# Side-chain swaps in a minibinder for a Rhodobacterales protein

The target is an antitoxin Xre/MbcA/ParS-like toxin-binding domain-containing protein from Rhodobacterales.

Target sequence: MDDAERKIDEMTAELRARFENEFGDPAEMLAQPSLQPVLEALDPDYSELQKAAWLVAPCEDLDDEMPLRAVQKGEIDRVVLAAQQTRDITIG

Starting binder sequence: MEEEEEEEREREETKEILEELLIDLLEVLEEWFDEFFEAMKELRKIKDGDDDDDDDDGVTPPELYERLKEAQKKMHKYFHLLHFVFRIAKSLA

Here is the predicted structure of the unmutated complex.
């Protein structure tokens, strides 16, 4: 168990570092006050990195716009609704 | 007495299987992160317009968009599975 936890931590840190290199620090991204309603709407089982990745990927419910960009435009309500859809995932 | 040792051995074997599963899930997750990053790099090239100075199509190729959506869905799925399996494995420790 300790060896597996260490490997999981190392691989997770590597993935986070790669995300940070492309998009910036996920913790700083998620700390923005304007994002808090969106983060509360997202599936609570999403990890920090998973939430950040969702914010920067084009979202079909937002007409292929990045949720992060839509928030920056002030479209908070639209992004909250899209985030709520992550809880009602139909994986088919 | 033998029953106690058998139960302990079975628990340890289950823990080892779950640990191997965690590592396998993380490797699959890493592969989908690679797909996500590659697709985002291509999207950035299109949005920066480094190829189309005089006239841009401005359209994200459907193939690229599909790759991003698939990678995002798979990353979500495998993050969720990883979390679930990790909780079970930890409960056996």
């Amino acid at each position: 168990m300790d060896d597996a936890e260490r490997k999981i931590d190392e691989m997770t840190a590597e993935l986070r570092a790669r995300f940070e290199n492309e998009f910036g620090d996920p913790a700083e991204m998620l700390a923005q006050p304007s994002l808090q309603p969106v983060l509360e709407a997202l599936d609570p089982d999403y990890s920090e990195l998973q939430k950040a990745a969702w914010l920067v990927a084009p979202c079909e419910d937002l007409d292929d716009e990045m949720p992060l960009r839509a928030v920056q435009k002030g479209e908070i309500d639209r992004v909250v609704l899209a985030a709520q859809q992550t809880r009602d995932i139909t994986i088919g | 007495m033998e029953e106690e040792e058998e139960e302990e051995r079975e628990r340890e074997e289950t823990k080892e299987i779950l640990e191997e599963l965690l590592i396998d899930l993380l490797e699959v997750l890493e592969e989908w992160f690679d797909e996500f990053f590659e697709a985002m790099k291509e999207l950035r090239k299109i949005k920066d317009g480094d190829d189309d100075d005089d006239d841009d199509d401005g359209v994200t190729p459907p193939e690229l968009y599909e790759r991003l959506k698939e990678a995002q869905k798979k990353m979500h799925k495998y993050f969720h599975l990883l979390h679930f399996v990790f909780r079970i494995a930890k409960s056996l420790a």

All structures and outcomes here are a model's predictions, plausible but untested by experiment.

## Design 1: D34A/F36L/F37I/A93L

On the binder's first helix, Asp34 formed a salt bridge with target Arg18, Phe36 lay against target Phe23, Val56 and Ala57, and Phe37 covered target Arg18, Phe19, Glu22 and Phe23. The binder's terminal Ala93 grazed target Met1.

Swapping all four ranked worse than the start, which remained the parent sequence. The model could not place this binder reliably, and no single swap could be blamed.

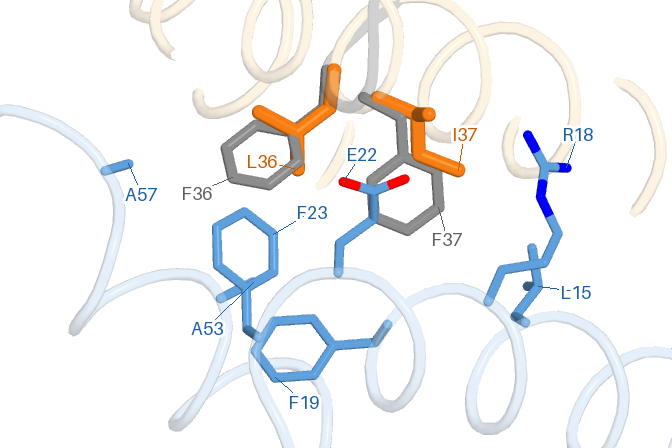
F37I and F36L laid onto the parent's pose near target Leu15, Arg18, Phe19, Glu22 and Phe23, with old side chains gray, new ones orange and target residues blue. Only one of the repeated predictions is pictured each time, with dashes for its possible hydrogen bonds; a bond that most other predictions lack is treated as absent in the text.

## Design 2: I88L

Ile88, on the binder's second helix, had no consistent contact with the target. The design ranked about the same, so the parent sequence stayed. Leucine did not engage the target either, which probably explains why it mattered so little.

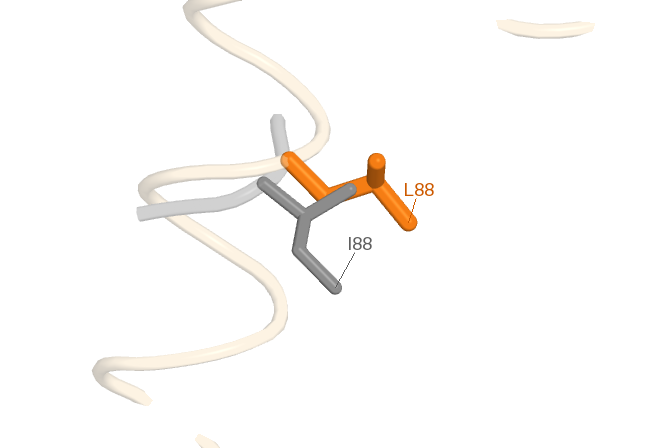
I88L, with no target residue near enough to draw.

## Design 3: F33L/K47E/H76M

Binder Phe33 touched target Leu15 and Leu49, binder Lys47 had no regular partner, and His76 on the second helix leaned on target Tyr46.

The ranking was essentially unchanged, and the swaps were dropped. Leu33 kept only target Leu15, while Glu47 paired with target Arg69 and Met76 spread across target Tyr46, Gln50, Ala53 and Trp54. Contacts lost along the first helix may have offset these gains.

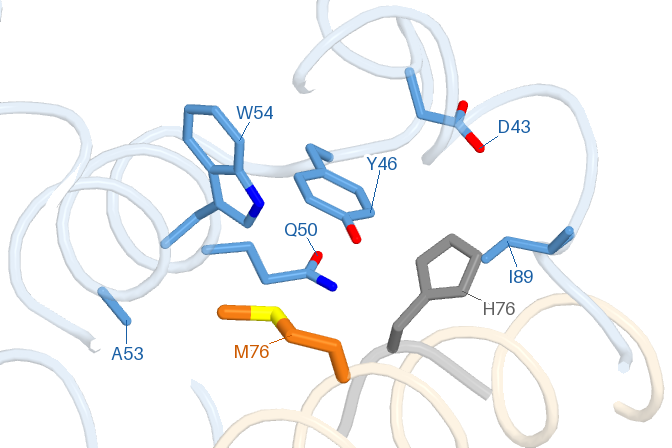
H76M among target Asp43, Tyr46, Gln50, Ala53 and Trp54.

## Design 4: L22E/F37D/Y65N

Binder Leu22 rested on target Ile8, Phe37 on the target patch around Phe19, and Tyr65 on target Pro58 and Asp64.

This design ranked worse than the parent sequence and gave no dependable complex. Putting acids against greasy surfaces was a plausible cost, since charged groups shed water reluctantly, and Asp37 may also have repelled target Glu22.

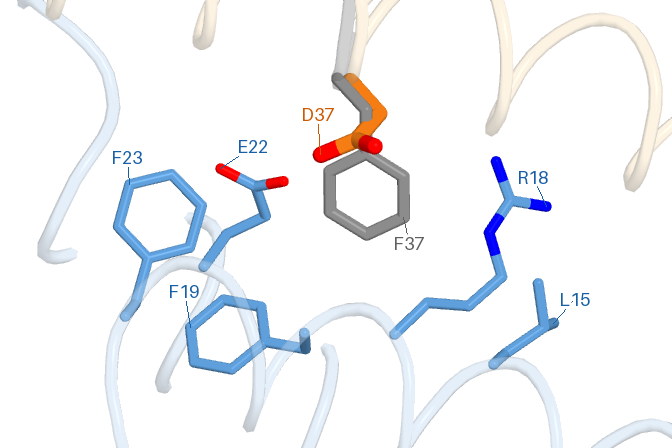
F37D laid onto the parent's pose beside target Leu15, Arg18, Phe19, Glu22 and Phe23.

## Design 5: L29F/F33W/F37K/K69F

Binder Leu29 and Phe33 shared target Leu15, with Phe37 a turn further along beside target Arg18. Binder Lys69 made a salt bridge with target Glu60.

The combination ranked worse, and its position on the target was uncertain. Larger rings may have crowded target Leu15, and phenylalanine at 69 could not supply a salt bridge, but these effects could not be separated from that of Lys37.

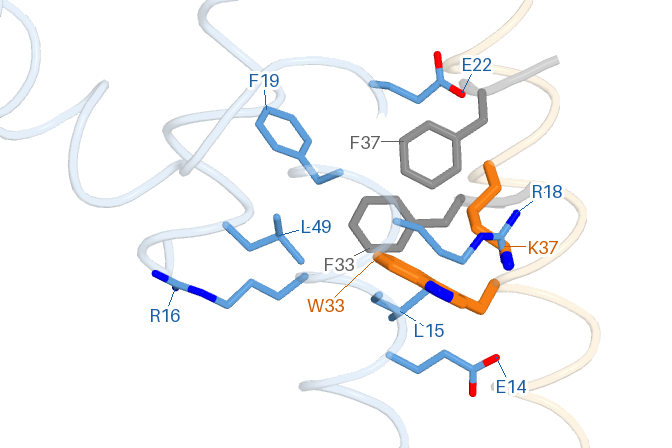
F37K and F33W overlaid on the parent's pose near target Leu15, Arg18, Phe19, Glu22 and Leu49.

## Design 6: E19M/F33Y/F37S/H80E

Binder Glu19 hydrogen-bonded to the backbone of target Met1 and touched target Ala4. Phe33 and Phe37 lined the target stretch from Leu15 to Phe23, while binder His80 had no lasting contact.

The result ranked worse, with no trustworthy arrangement to inspect. Methionine could not reproduce the glutamate's hydrogen bond, and the new hydroxyls at 33 and 37 may have suited their largely nonpolar surroundings poorly.

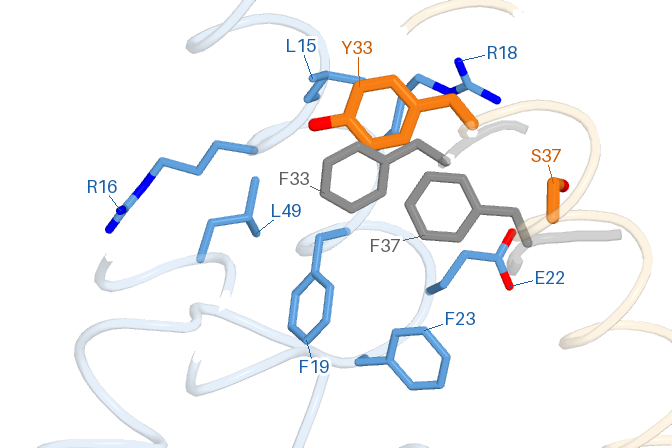
F37S and F33Y overlaid on the parent's pose near target Leu15, Arg18, Phe19, Phe23 and Leu49.

## Design 7: L29I/D34L/Q72H/F79Y

Binder Leu29 met target Leu15, and Asp34 paired with target Arg18. On the second helix, Gln72 skimmed target Ala53, Trp54, Ala57 and Pro58, and Phe79 sat against target Leu49 and Gln50.

These swaps also ranked worse, leaving the parent sequence in place. The model settled on no clear docking, so the loss of a polar partner for target Arg18 was only one candidate cause.

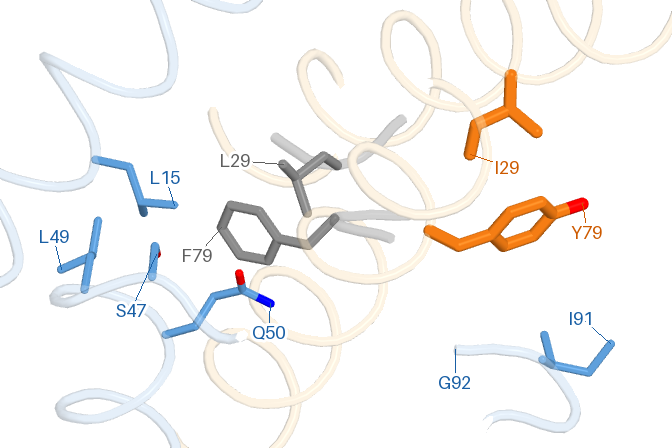
F79Y and L29I with target Leu15, Ser47, Leu49 and Gln50.

## Design 8: F37I

The ring of binder Phe37 spanned target Arg18, Phe19, Glu22 and Phe23. With isoleucine there, the design ranked far better and became the parent sequence.

Ile37 itself touched only target Glu22. Elsewhere, binder Leu26 reached target Lys7, Lys41 reached target Glu22, and Glu30 shifted from target Leu15 to Met11, while contacts with target Ala4 and Ile8 were lost. A compact hydrophobic side chain may have let the helix seat more comfortably, though the contacts alone did not explain so large a gain. Design 1 had included this swap, so its setback evidently involved the accompanying changes.

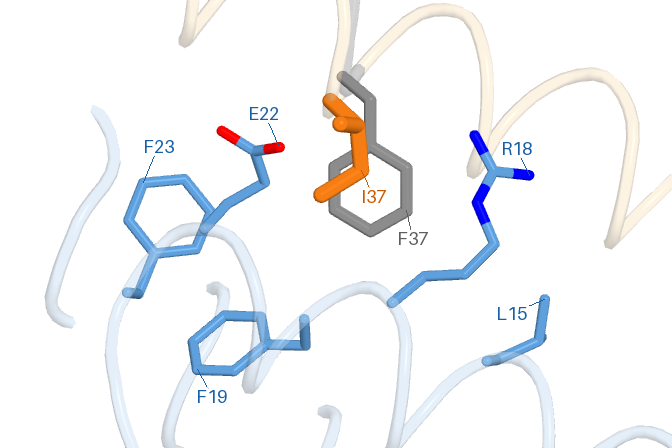
F37I beside target Leu15, Arg18, Phe19, Glu22 and Phe23.

## Design 9: E30I/D34T/H76M

Binder Glu30 lay on target Met11, close to the like charge of target Glu14. Asp34 bridged to target Arg18, and His76 touched target Tyr46 and hydrogen-bonded to target Gln50.

The trio ranked better and was carried forward. Ile30 covered target Met11 and Leu15, Thr34 hydrogen-bonded to target Arg18, and Met76 lay along target Gln50, Ala53 and Trp54. Trading charge repulsion for hydrophobic contact at 30 plausibly helped, although none of the swaps was tested alone.

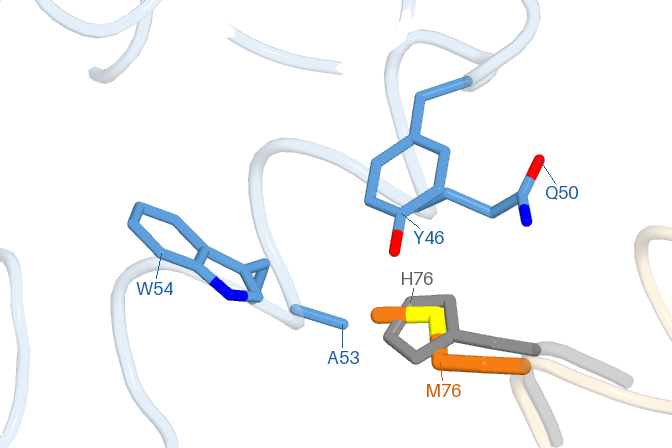
H76M against target Tyr46, Gln50, Ala53 and Trp54.

## Design 10: E19Q

Binder Glu19 still touched target Met1 and hydrogen-bonded to its backbone. The glutamine version ranked worse and was discarded.

Gln19 moved to target Ala4 and lacked that bond, and other contacts shifted along the interface. The charged carboxylate was probably the better partner for the start of the target chain in this pose.

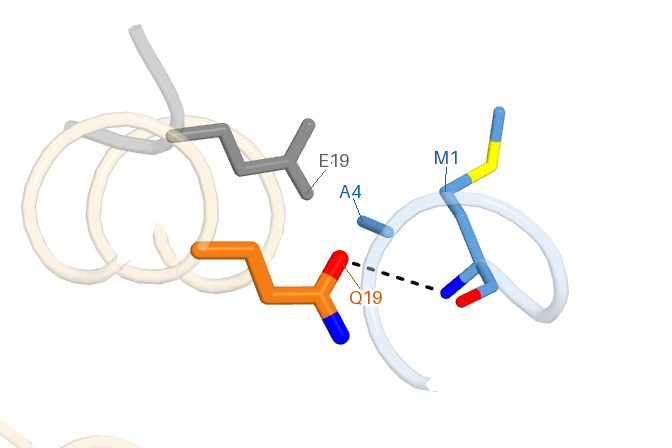
E19Q near target Met1 and Ala4.

## Design 11: F33L/T34D/K41R/L82V

Binder Phe33 contacted target Leu15, Phe19 and Leu49, and Thr34 hydrogen-bonded to target Arg18. Lys41 lay against target Glu22, and Leu82 against target Ile8.

Together the swaps ranked better, giving a new parent sequence. Asp34 restored the salt bridge to target Arg18, and Arg41 formed one with target Glu22. Leu33 retained target Leu15 and Phe19, while Val82 fell out of regular contact. The charge pairs may have outweighed the reduced packing. Binder Glu19 also lost its hold on target Met1 and ended up near target Asp2 and Glu5, the latter now paired with binder Lys15.

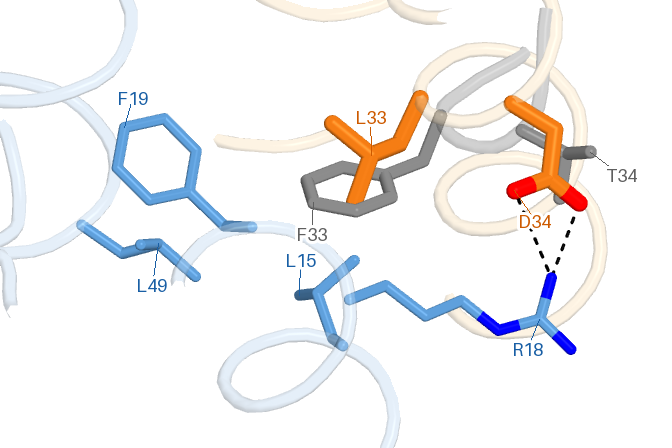
F33L and T34D with target Leu15, Arg18, Phe19 and Leu49.

## Design 12: L22F/I30P/K73S

Binder Leu22 touched target Ile8, Ile30 nestled against target Met11, Leu15 and Arg18, and binder Lys73 had no stable partner.

This design ranked far worse. Phe22 still reached target Ile8, Pro30 still met target Met11 and Leu15, and Ser73 stayed uninvolved, though the salt bridge to target Glu5 disappeared. Proline was the likeliest culprit, because it lacks the backbone NH that a helix needs and tends to introduce a kink.

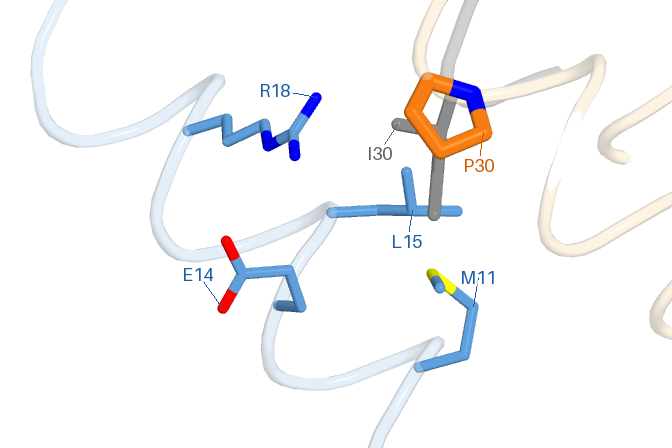
I30P facing target Met11, Glu14, Leu15 and Arg18.

## Design 13: E2H

Glu2, at the beginning of the binder's first helix, made no persistent target contact. Histidine ranked about level with the parent sequence and was not kept. It too stayed clear of the target, presumably too far away to matter.

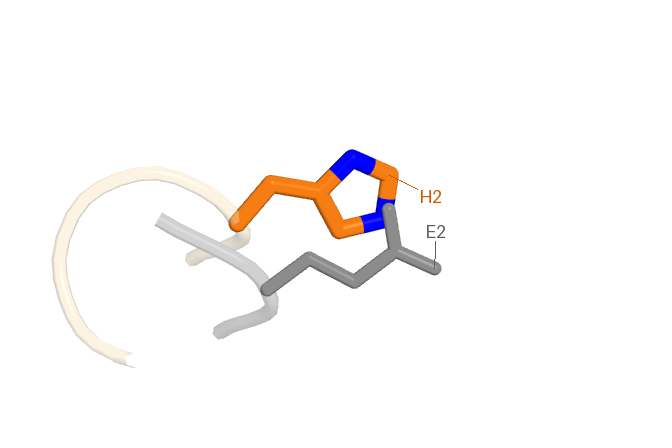
E2H, with the old binder laid onto the new pose and no target residue close enough to draw.

## Design 14: F36W

Binder Phe36 sat among target Phe23, Val56 and Ala57. Tryptophan ranked better and joined the parent sequence.

Trp36 held those contacts and added target Phe19, while binder Gln72 gained a hydrogen bond to the backbone of target Pro58. Binder Leu33 and Ile37 gave up target Phe19 and Phe23, respectively. The larger ring likely filled this hydrophobic space between target helices more completely.

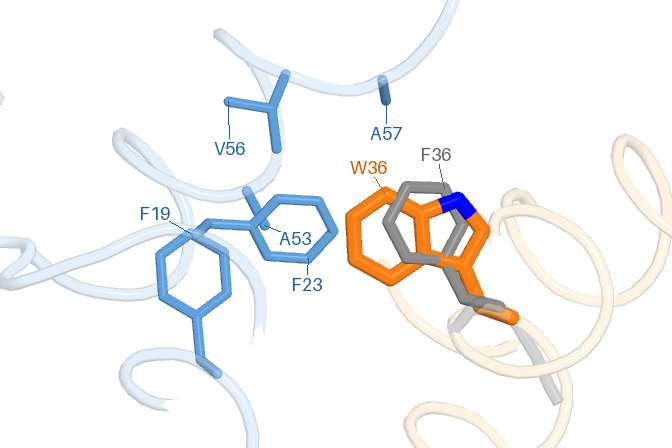
F36W among target Phe19, Phe23, Ala53, Val56 and Ala57.

## Design 15: K15E/E16L/E19A

Binder Lys15 formed a salt bridge with target Glu5, and binder Glu16 had no regular contact. Glu19 touched target Ala4 and Ile8, close to the negative charge of target Glu5.

The design ranked much the same, and the parent sequence stood. All three new residues merely brushed target Met1, with Ala19 also grazing target Ala4 and Ile8. Losing an attraction and a repulsion may have balanced out, or this edge may have contributed little.

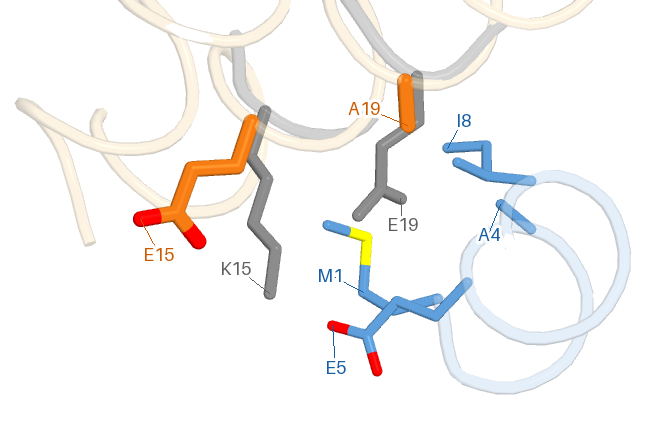
E19A and K15E near target Met1, Ala4, Glu5 and Ile8.

## Design 16: E27R/L29E/I30L/I37T

Along the binder's first helix, Glu27 touched target Met11 and Leu29 touched target Leu15. Ile30 met both of those and target Arg18, while Ile37 met target Arg18 and Glu22.

The set ranked worse and was dropped. Arg27 came near the like charge of target Lys7, Glu29 put an acid against target Leu15, and Thr37 kept only target Glu22. Leu30 retained its predecessor's partners, adding target Glu14 and a backbone hydrogen bond with target Arg18. The poorly placed charges may have outweighed those additions.

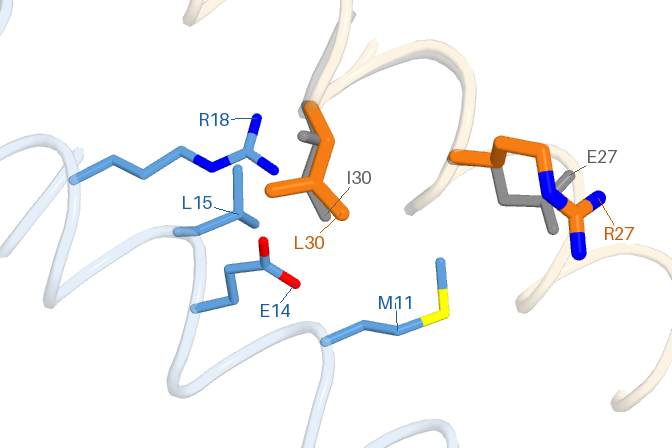
I30L and E27R with target Met11, Glu14, Leu15 and Arg18.

## Design 17: E19Q

Binder Glu19 now rested on target Ala4 and Ile8, near target Glu5. This time glutamine ranked about the same, and the parent sequence was retained.

Gln19 kept the packing without the charge repulsion. Unlike in design 10, there was no hydrogen bond to target Met1 to lose, which may explain why the same swap fared differently.

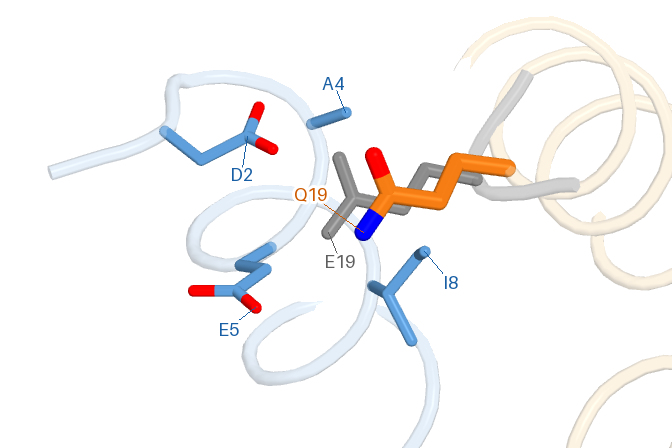
E19Q beside target Asp2, Ala4, Glu5 and Ile8.

## What the predictions favor

Design 14 was the best overall and ranked far better than the start, with a confidently predicted interface. Its net changes were E30I/F33L/F36W/F37I/K41R/H76M/L82V.

Final binder sequence: MEEEEEEEREREETKEILEELLIDLLEVLIEWLDEWIEAMRELRKIKDGDDDDDDDDGVTPPELYERLKEAQKKMMKYFHLVHFVFRIAKSLA

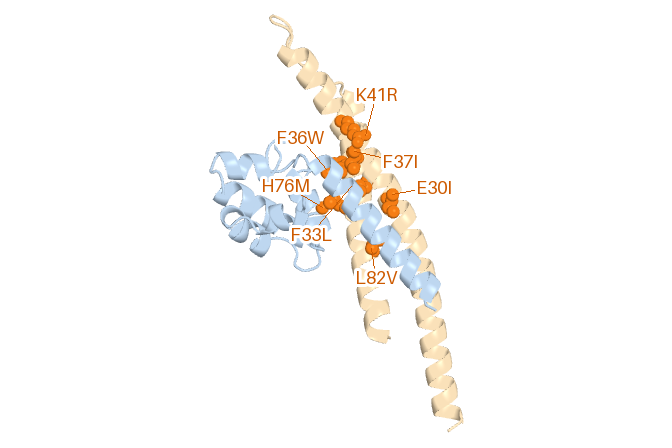
The whole final complex, with the target pale blue, the binder pale orange and side chains that differ from the start as orange spheres.

The predictions favor a hydrophobic stripe on the binder's first helix, with Leu22, Ile23, Leu26, Leu29, Ile30 and Leu33 running along target Ile8, Met11 and Leu15. The clearest preferences, each shown by a single swap, are a large aromatic at 36 for target Phe19, Phe23, Val56 and Ala57, and a compact isoleucine at 37. On the second helix, the modelled interface uses Leu68 against target Pro58, Met76 against target Tyr46, Gln50 and Trp54, and Phe79 against target Leu15 and Leu49.

Around that core, the favored design has complementary charges: binder Asp34, Arg41, Lys69 and Arg87 face target Arg18, Glu22, Glu60 and Asp45, respectively, though no pair was tested in isolation. Binder Glu19 appears to matter only when it can reach the backbone of target Met1.

The warnings come from combined swaps and are less certain. The predictions favor keeping proline out of the first helix, charges off positions 22 and 29, and positive charge away from target Lys7, while avoiding a nonpolar residue at 34 or a polar one at 37.